Scientist: The target is a peptidase inhibitor family I36 protein from Streptomyces: MRVQLATLGSAAALVLALGTASAQPASAAPAAGWDRCPNGYFCIFDGVDGNGTIAWFRSGSPDLRGQSMDNRTSSYWNRNGDQWALYDGYNYGSGCFTVHSGARANLPSRFPSLDNVFSSLQKGGCG

The starting nanobody, numbered sequentially along its chain, is: QVQLQESGGGLVQAGGSLRLTCALSERVSDSYILGWFRQPPGKEREFVASLRLSKGKTHYTDSVKGRFTISRDNAENTLYLQMNSLKTEDTAVYYCAAQKFSFDFSPEYVDYWGQGTQVTVSS

Here is the predicted structure of the unmutated complex.
Amino acid sequence: MRVQLATLGSAAALVLALGTASAQPASAAPAAGWDRCPNGYFCIFDGVDGNGTIAWFRSGSPDLRGQSMDNRTSSYWNRNGDQWALYDGYNYGSGCFTVHSGARANLPSRFPSLDNVFSSLQKGGCG
Amino acid sequence: QVQLQESGGGLVQAGGSLRLTCALSERVSDSYILGWFRQPPGKEREFVASLRLSKGKTHYTDSVKGRFTISRDNAENTLYLQMNSLKTEDTAVYYCAAQKFSFDFSPEYVDYWGQGTQVTVSS
Repeated sequence: MRVQLATLGSAAALVLALGTASAQPASAAPAAGWDRCPNGYFCIFDGVDGNGTIAWFRSGSPDLRGQSMDNRTSSYWNRNGDQWALYDGYNYGSGCFTVHSGARANLPSRFPSLDNVFSSLQKGGCG
Repeated sequence: QVQLQESGGGLVQAGGSLRLTCALSERVSDSYILGWFRQPPGKEREFVASLRLSKGKTHYTDSVKGRFTISRDNAENTLYLQMNSLKTEDTAVYYCAAQKFSFDFSPEYVDYWGQGTQVTVSS
């Protein structure tokens, strides 16, 4: 029998733990960091190094206020197979920044002027 | 073609204030970032402050936070930098910049530069 337990923080993840007959299973889920980003998703975080509040997407969001992440992105990881567009306006408006598949960065150190500016995002590149 | 013209620079004692003005020759769309860079003597041009037109969000380099304020008058097509509590390390040529947002706000991606205005802060 495999059991997944919820993690701490703003996002919950189920982790299946393999149990034995004599051991109390301890489920381990990442409490923080990059590994909270599920495979196949585009992830944003309000802290650096994948820390803080997380949101993840398979297709996008026209308004990051719906995920409590508007103007709050400080790191990202694209674990999705497509490139993604991040916009500094709502409804895929205004300026656009492309994140290629597999890309991961801390905005304050890598792209300081992009820190805490995104308001919408979607699968597919800027264009 | 957008032209930018700075004014308001000069000589000021440490602890003093200056207001820089940047006149834009025409209105730009809200996909632009307007901002200021500076070039201290013998150093590379460095970021100071930016204003994103889409939502009015501002960003400042750490050394000027709490002392400098970027703003604009959309009706007059003018960008401002209010510089308070000036320090000798603020001495530089200040450049107004406009960039259509498609990457980080940095000198290599700026679309339009002003000519620069000298700010000198004496001790």

Colleague: All the structures and binding effects here are predicted rather than measured.

Scientist: I'm thinking about Phe101Met for the binder. Is it worth it?

Colleague: Not for binding; no real change is expected. Phe101, in CDR3, rests against the target's Asp88, Gly95, Cys96, Leu114 and Phe118, whereas methionine only grazes Cys96. The contacts don't explain why losing so much costs so little. The starting design remains the template, our best so far.

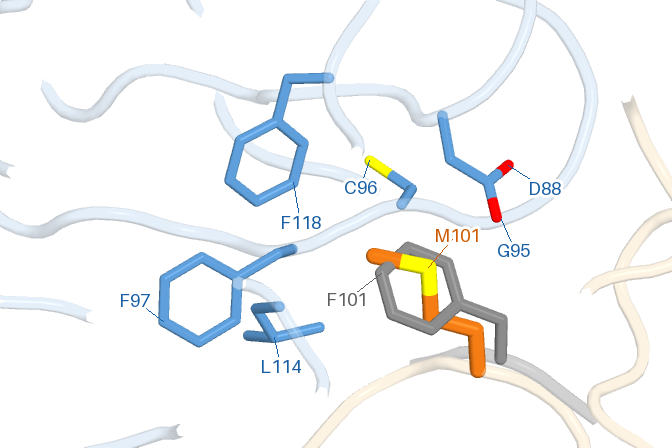
Phe101Met near the target's Cys96, Leu114 and Phe118, with the old side chain gray, the new one orange and target residues blue. Each close-up shows one of several predicted models, with close polar atoms joined by dashes; the text goes by what most predictions agree on, which may be fewer bonds.

Scientist: Is binding gained or reduced with Arg52Leu?

Colleague: Gained, and by a lot, in the prediction. Arg52, in CDR2, forms a salt bridge with the target's Asp88, hydrogen-bonds to its Ser113 backbone and touches its Val117. Leucine keeps only the Val117 contact, which the binder's Phe101 now shares. Burying a charge means shedding water, so a compact hydrocarbon may suit this spot better even without the salt bridge. This mutant becomes the template.

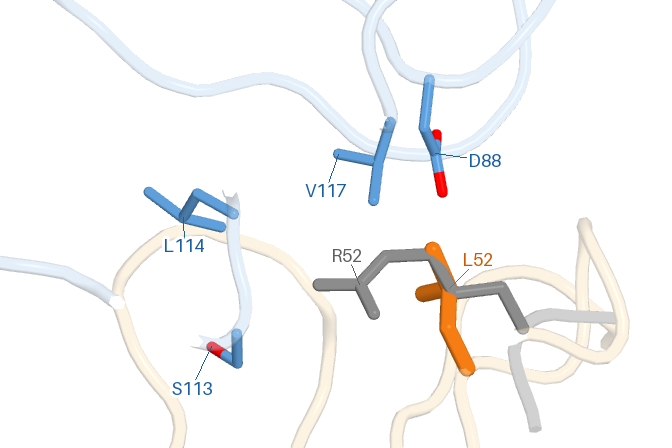
Arg52Leu with the target's Asp88, Ser113 and Val117.

Scientist: Does Phe105Pro improve recognition of the target?

Colleague: No, predicted recognition worsens sharply, and the mutant has no reliable docked position. Phe105, in CDR3, hydrogen-bonds through its backbone to the target's Ser113. Proline lacks an amide hydrogen and restricts the backbone, so it may distort this part of the loop.

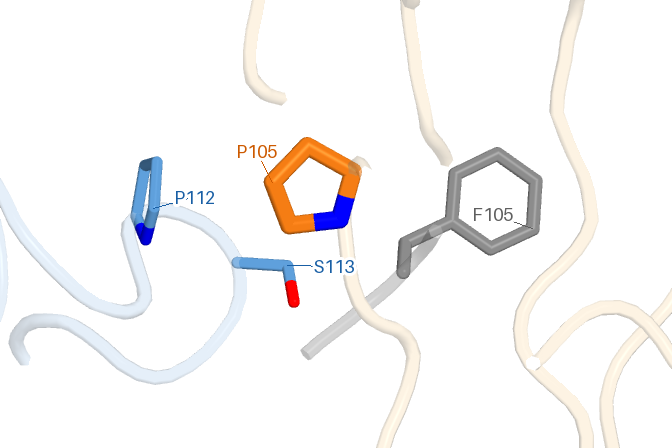
Phe105Pro, overlaid on the template's pose, beside the target's Pro112 and Ser113.

Scientist: Does the binder hold the target better with Lys57Ile?

Colleague: No, it's expected to do much worse. Lys57, in CDR2, lies against the target's Val117. Isoleucine might seem a natural partner for valine, but the mutant's placement is too uncertain to read contacts from. Perhaps the site needs lysine's flexible reach or its polar tip.

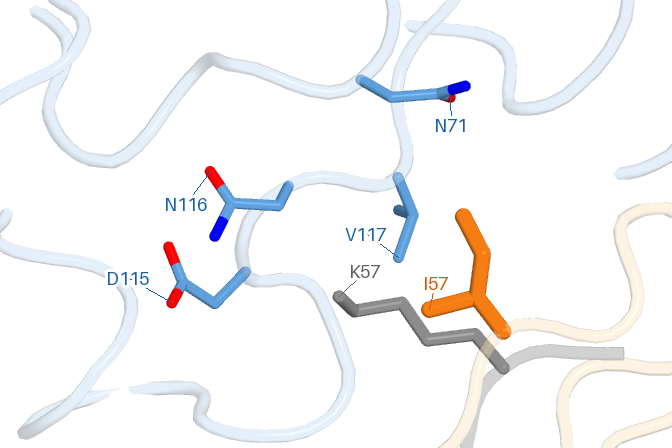
Lys57Ile near the target's Asp115, Asn116 and Val117.

Scientist: Suppose someone swapped in Asp104Trp. Would that be an upgrade?

Colleague: No, a major downgrade in predicted binding, with no dependable model of the complex. Asp104, in CDR3, touches the target's Phe111 and hydrogen-bonds to both the backbone and side chain of its Ser113. A bulky indole probably can't reproduce that polar fit.

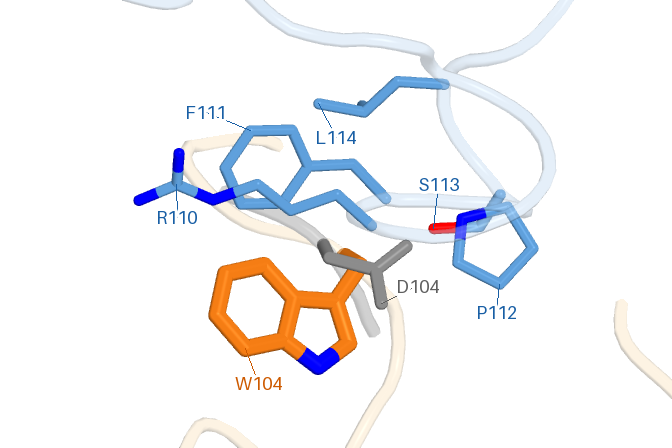
Asp104Trp beside the target's Phe111, Pro112 and Ser113.

Scientist: What about Phe101Met now that the template has Leu52? Is it worthwhile?

Colleague: Probably, yes. A gain in binding is predicted. Methionine gives up the ring's packing on the target's Cys96 and Val117, but keeps Asp88, Gly95, Leu114 and Phe118, and its backbone hydrogen-bonds to the Cys96 backbone. A flexible side chain may let the loop settle against that strand. The same mutation was neutral alongside Arg52, so its value depends on context. Met101 joins the template.

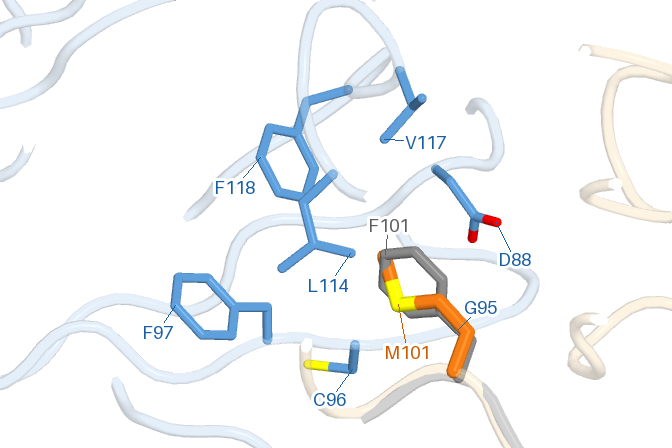
Phe101Met with the target's Asp88, Gly95, Cys96, Leu114 and Phe118.

Scientist: Would Leu52Ser/Lys57Arg raise or lower binding?

Colleague: Lower it steeply, by prediction, leaving no trustworthy pose. In the template, both CDR2 residues touch the target's Val117, and Leu52 also meets its Asp88. Serine removes hydrophobic bulk, while arginine keeps the charge in a broader group. Either could be responsible.

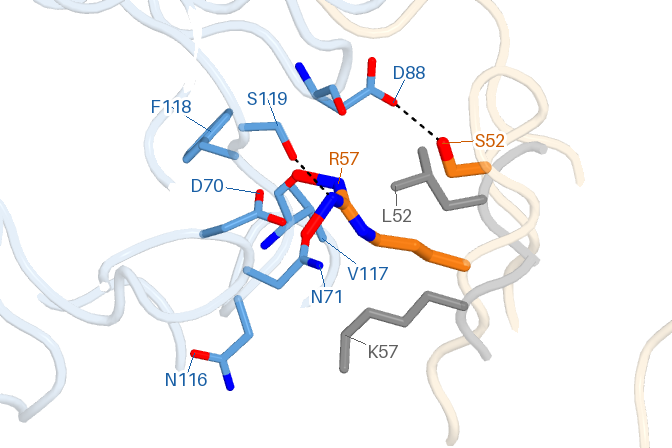
Leu52Ser/Lys57Arg near the target's Asp88, Asn116 and Val117.

Scientist: Is the target better recognized with Ser31Met/Asp104Ser?

Colleague: No, computed recognition is far poorer. In CDR1, Met31 keeps serine's contact with the target's Ser94 and adds Gly95. But Ser104 retains only the target's Phe111, losing Pro112 and the hydrogen bonds to Ser113. The binder's Phe103 also slips off the target's Phe97. That points toward position 104, though the mutations aren't separated.

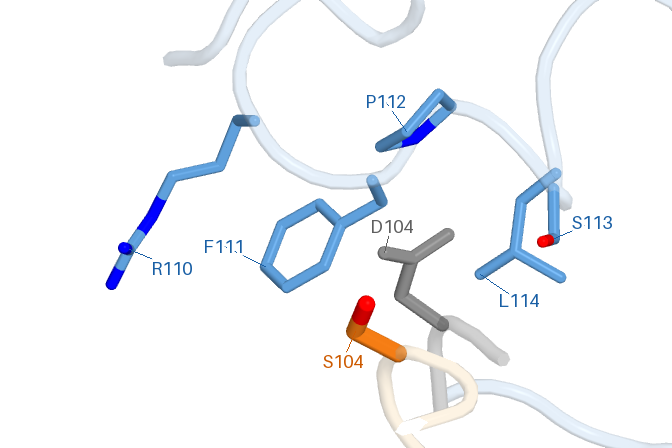
Asp104Ser beside the target's Phe111, Pro112 and Ser113.

Scientist: Does Ser31Asn/Met101Ala make it bind better?

Colleague: No, much worse, the prediction says. Asn31 touches the target's Ser94 just as serine does. Ala101 preserves the backbone bond to the target's Cys96 but loses the packing on Asp88, Gly95, Leu114 and Phe118. The likely lesson, allowing for the second mutation, is that this bond can't replace a side chain that fills the space.

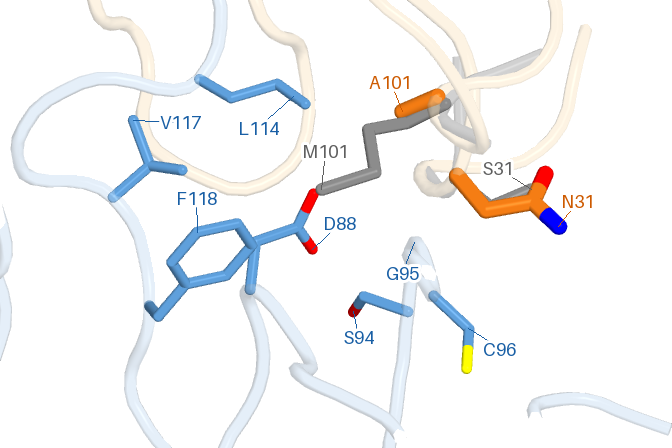
Ser31Asn/Met101Ala with the target's Ser94, Cys96, Leu114 and Phe118.

Scientist: Say we put in Ile33Phe/Asp104Glu. Is that an upgrade?

Colleague: Yes, a predicted upgrade. Ile33, in CDR1, hardly reaches the target's Ser113, while phenylalanine lies against both Ser113 and Leu114. Glu104 keeps aspartate's contacts and hydrogen bonds and adds packing on Ser113. The binder's Lys57 gains a bond to the target's Asp115 backbone, while Phe105 loses its bond to Ser113. Both larger side chains may fill gaps, but this pair can't apportion the credit. Both enter the template.

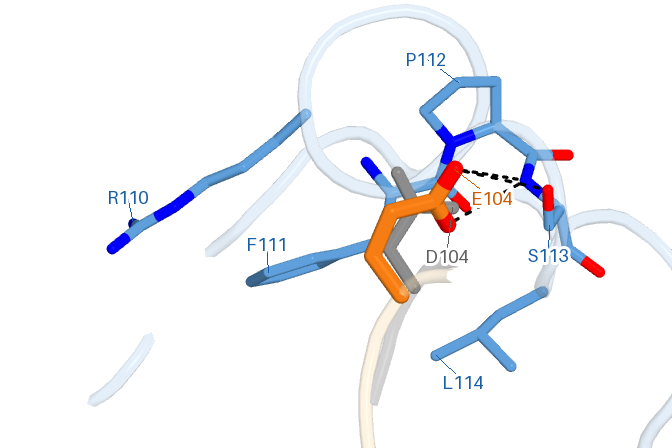
Asp104Glu with the target's Phe111, Pro112 and Ser113.

Scientist: I'm considering Met101Phe/Glu104Ser. Is it worth making?

Colleague: Probably not; binding is predicted to fall a long way. Phe101 touches more of the target but forfeits the backbone bond to its Cys96. Ser104 still hydrogen-bonds to the target's Ser113, yet stops packing on it and on Pro112, and the binder's Phe103 again leaves Phe97. Both Ser104 mutants fare badly, which suggests hydrogen bonding alone isn't enough there, though each carries another mutation.

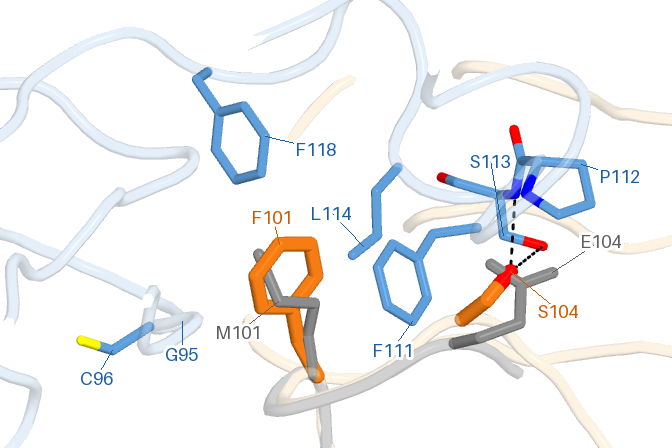
Met101Phe/Glu104Ser with the target's Cys96, Phe111, Pro112, Ser113 and Phe118.

Scientist: Do we gain or lose binding with Asp30Thr?

Colleague: Neither; it's essentially unchanged in the model. Either residue at this CDR1 position just brushes the target's Ser94, so the charge seems to matter little. The template keeps Asp30.

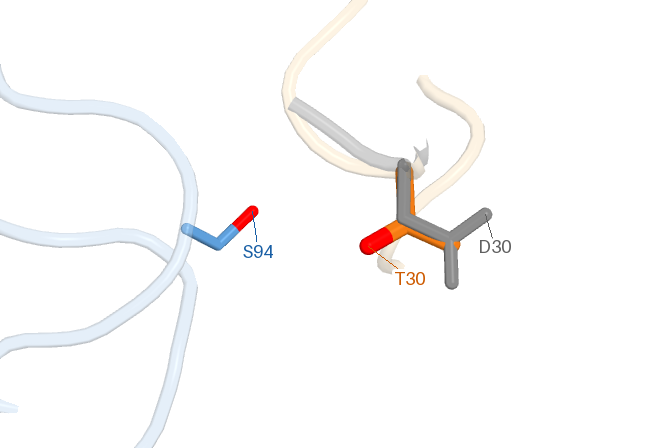
Asp30Thr near the target's Ser94.

Scientist: Does His59Asp/Ser102Trp confer improved recognition?

Colleague: No, recognition is expected to worsen. His59, in CDR2, sits against the target's Pro112, and aspartate largely loses that contact. In CDR3, Trp102 only skims the target's Cys96 and Phe97, as serine does. Losing a ring against proline is a plausible cause, but the added bulk could also contribute.

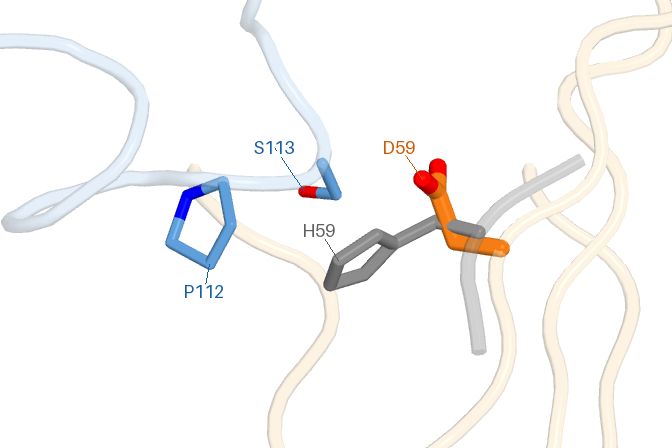
His59Asp beside the target's Pro112 and Ser113.

Scientist: Is the target bound better with Phe105Trp?

Colleague: No, far worse, as modelled. Both rings make only glancing contact with the target's Ser113, but the binder's Met101 loses its backbone bond to the target's Cys96. As with proline, the effect may come through the shape of CDR3.

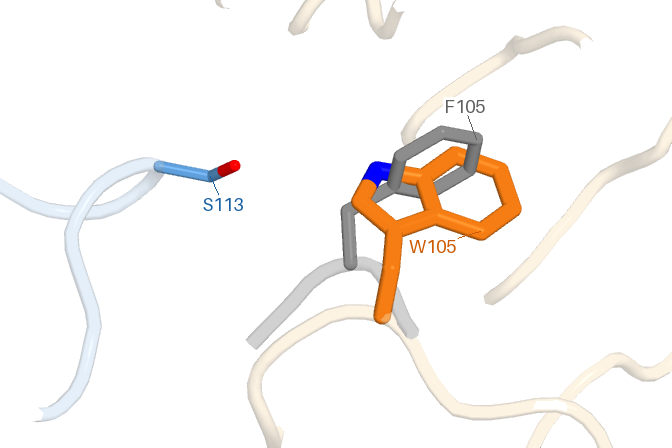
Phe105Trp near the target's Ser113.

Scientist: Suppose we try Phe33Ser. Is that a step up?

Colleague: No, a big step down in expected binding. Phe33 covers the target's Ser113 and Leu114, while serine makes no lasting contact, and the binder's Phe103 loses the target's Phe97. This single mutation shows the position matters, probably because the ring both touches the target and supports CDR3.

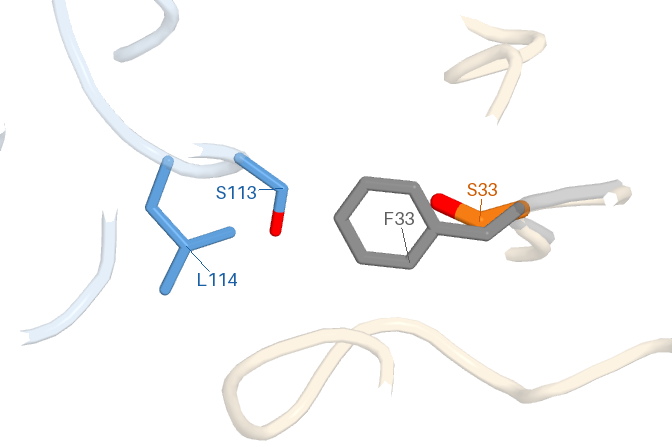
Phe33Ser beside the target's Ser113 and Leu114.

Scientist: Would Asp30Trp/Phe33Ile be worth having?

Colleague: Probably not; a drop in binding is predicted. Trp30 gets no more purchase on the target's Ser94 than aspartate does, and Ile33 fails to hold Ser113 and Leu114. The lost ring is the likelier cause, suggesting position 33 needs reach as well as hydrophobicity.

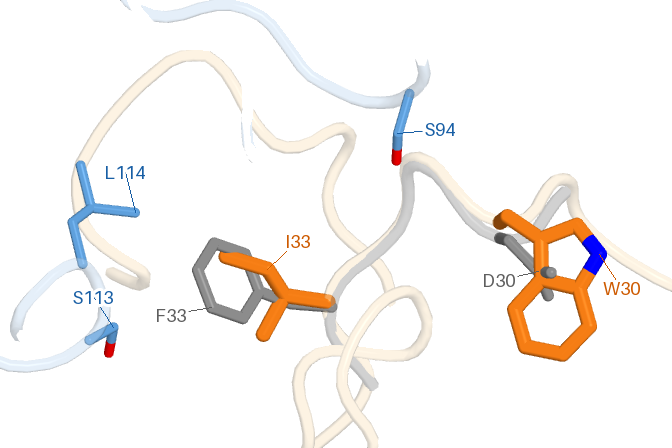
Asp30Trp/Phe33Ile with the target's Ser94, Ser113 and Leu114.

Scientist: Is binding strengthened or weakened by Asp30Tyr?

Colleague: Neither; predicted binding stays about the same. Tyrosine, like aspartate, remains at the fringe by the target's Ser94. That tolerance of a ring supports attributing the previous loss to position 33. Asp30 stays.

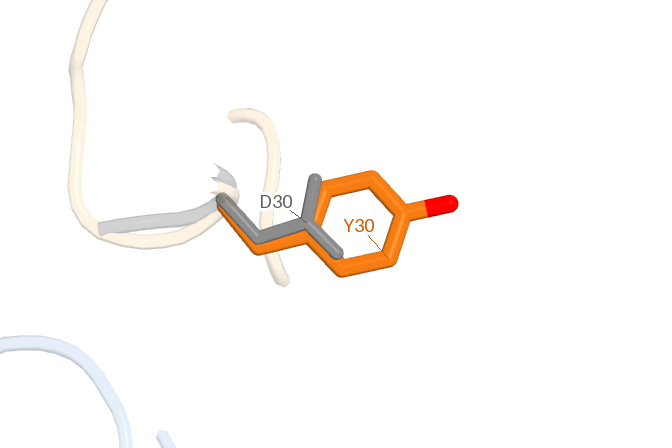
Asp30Tyr, with no target residue close enough to be drawn.

Scientist: Does Lys55Asn help the binder recognize the target?

Colleague: No, recognition is predicted to suffer badly. Lys55, in CDR2, hydrogen-bonds to the target's Asn71, Ser119 and Asp88 backbone, and packs along Asn71, Asp88 and Val117. Asparagine replaces all that with a bond to the Val117 backbone. It's probably too short to span the site, and it lacks a positive charge to complement the acidic surroundings.

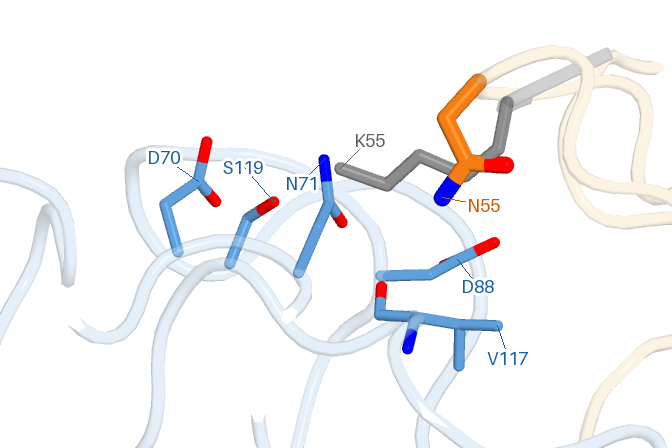
Lys55Asn with the target's Asn71, Asp88, Val117 and Ser119.

Scientist: Which design is best overall?

Colleague: The template carrying Ile33Phe/Arg52Leu/Phe101Met/Asp104Glu, which has a confidently modelled interface and is predicted to bind far better than the starting nanobody. Its sequence is: QVQLQESGGGLVQAGGSLRLTCALSERVSDSYFLGWFRQPPGKEREFVASLLLSKGKTHYTDSVKGRFTISRDNAENTLYLQMNSLKTEDTAVYYCAAQKMSFEFSPEYVDYWGQGTQVTVSS

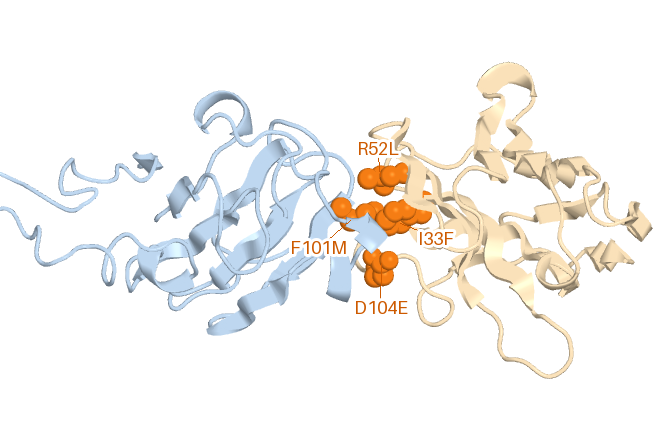
The final complex, with the target pale blue, the binder pale orange and the side chains that differ from the start as orange spheres.

Scientist: So what does this target want from a binder?

Colleague: The predictions favor hydrophobic packing with a few well-placed polar groups. In CDR2, that means leucine at 52 against the target's Val117, lysine at 55 reaching its Asn71 and Ser119, lysine at 57 by its Asp115 backbone, and probably histidine at 59 on its Pro112.

In CDR3, with Leu52 present, they favor methionine at 101, packing on the target's Leu114 and Phe118 and pairing with its Cys96 backbone. The binder's Phe103 meets the target's Phe97 and Phe111, although no mutant tests it. Position 104 seems to want an acidic side chain that hydrogen-bonds to the target's Ser113, and CDR1 contributes phenylalanine at 33 over Ser113 and Leu114.

They argue against shrinking the binder's residues 33 and 55, and probably 101 and 104, against isoleucine at 57 or tryptophan at 104, and against proline or tryptophan in place of Phe105. Position 30 offers little. Even a salt bridge needn't be kept: exchanging Arg52 for leucine gives the largest predicted gain.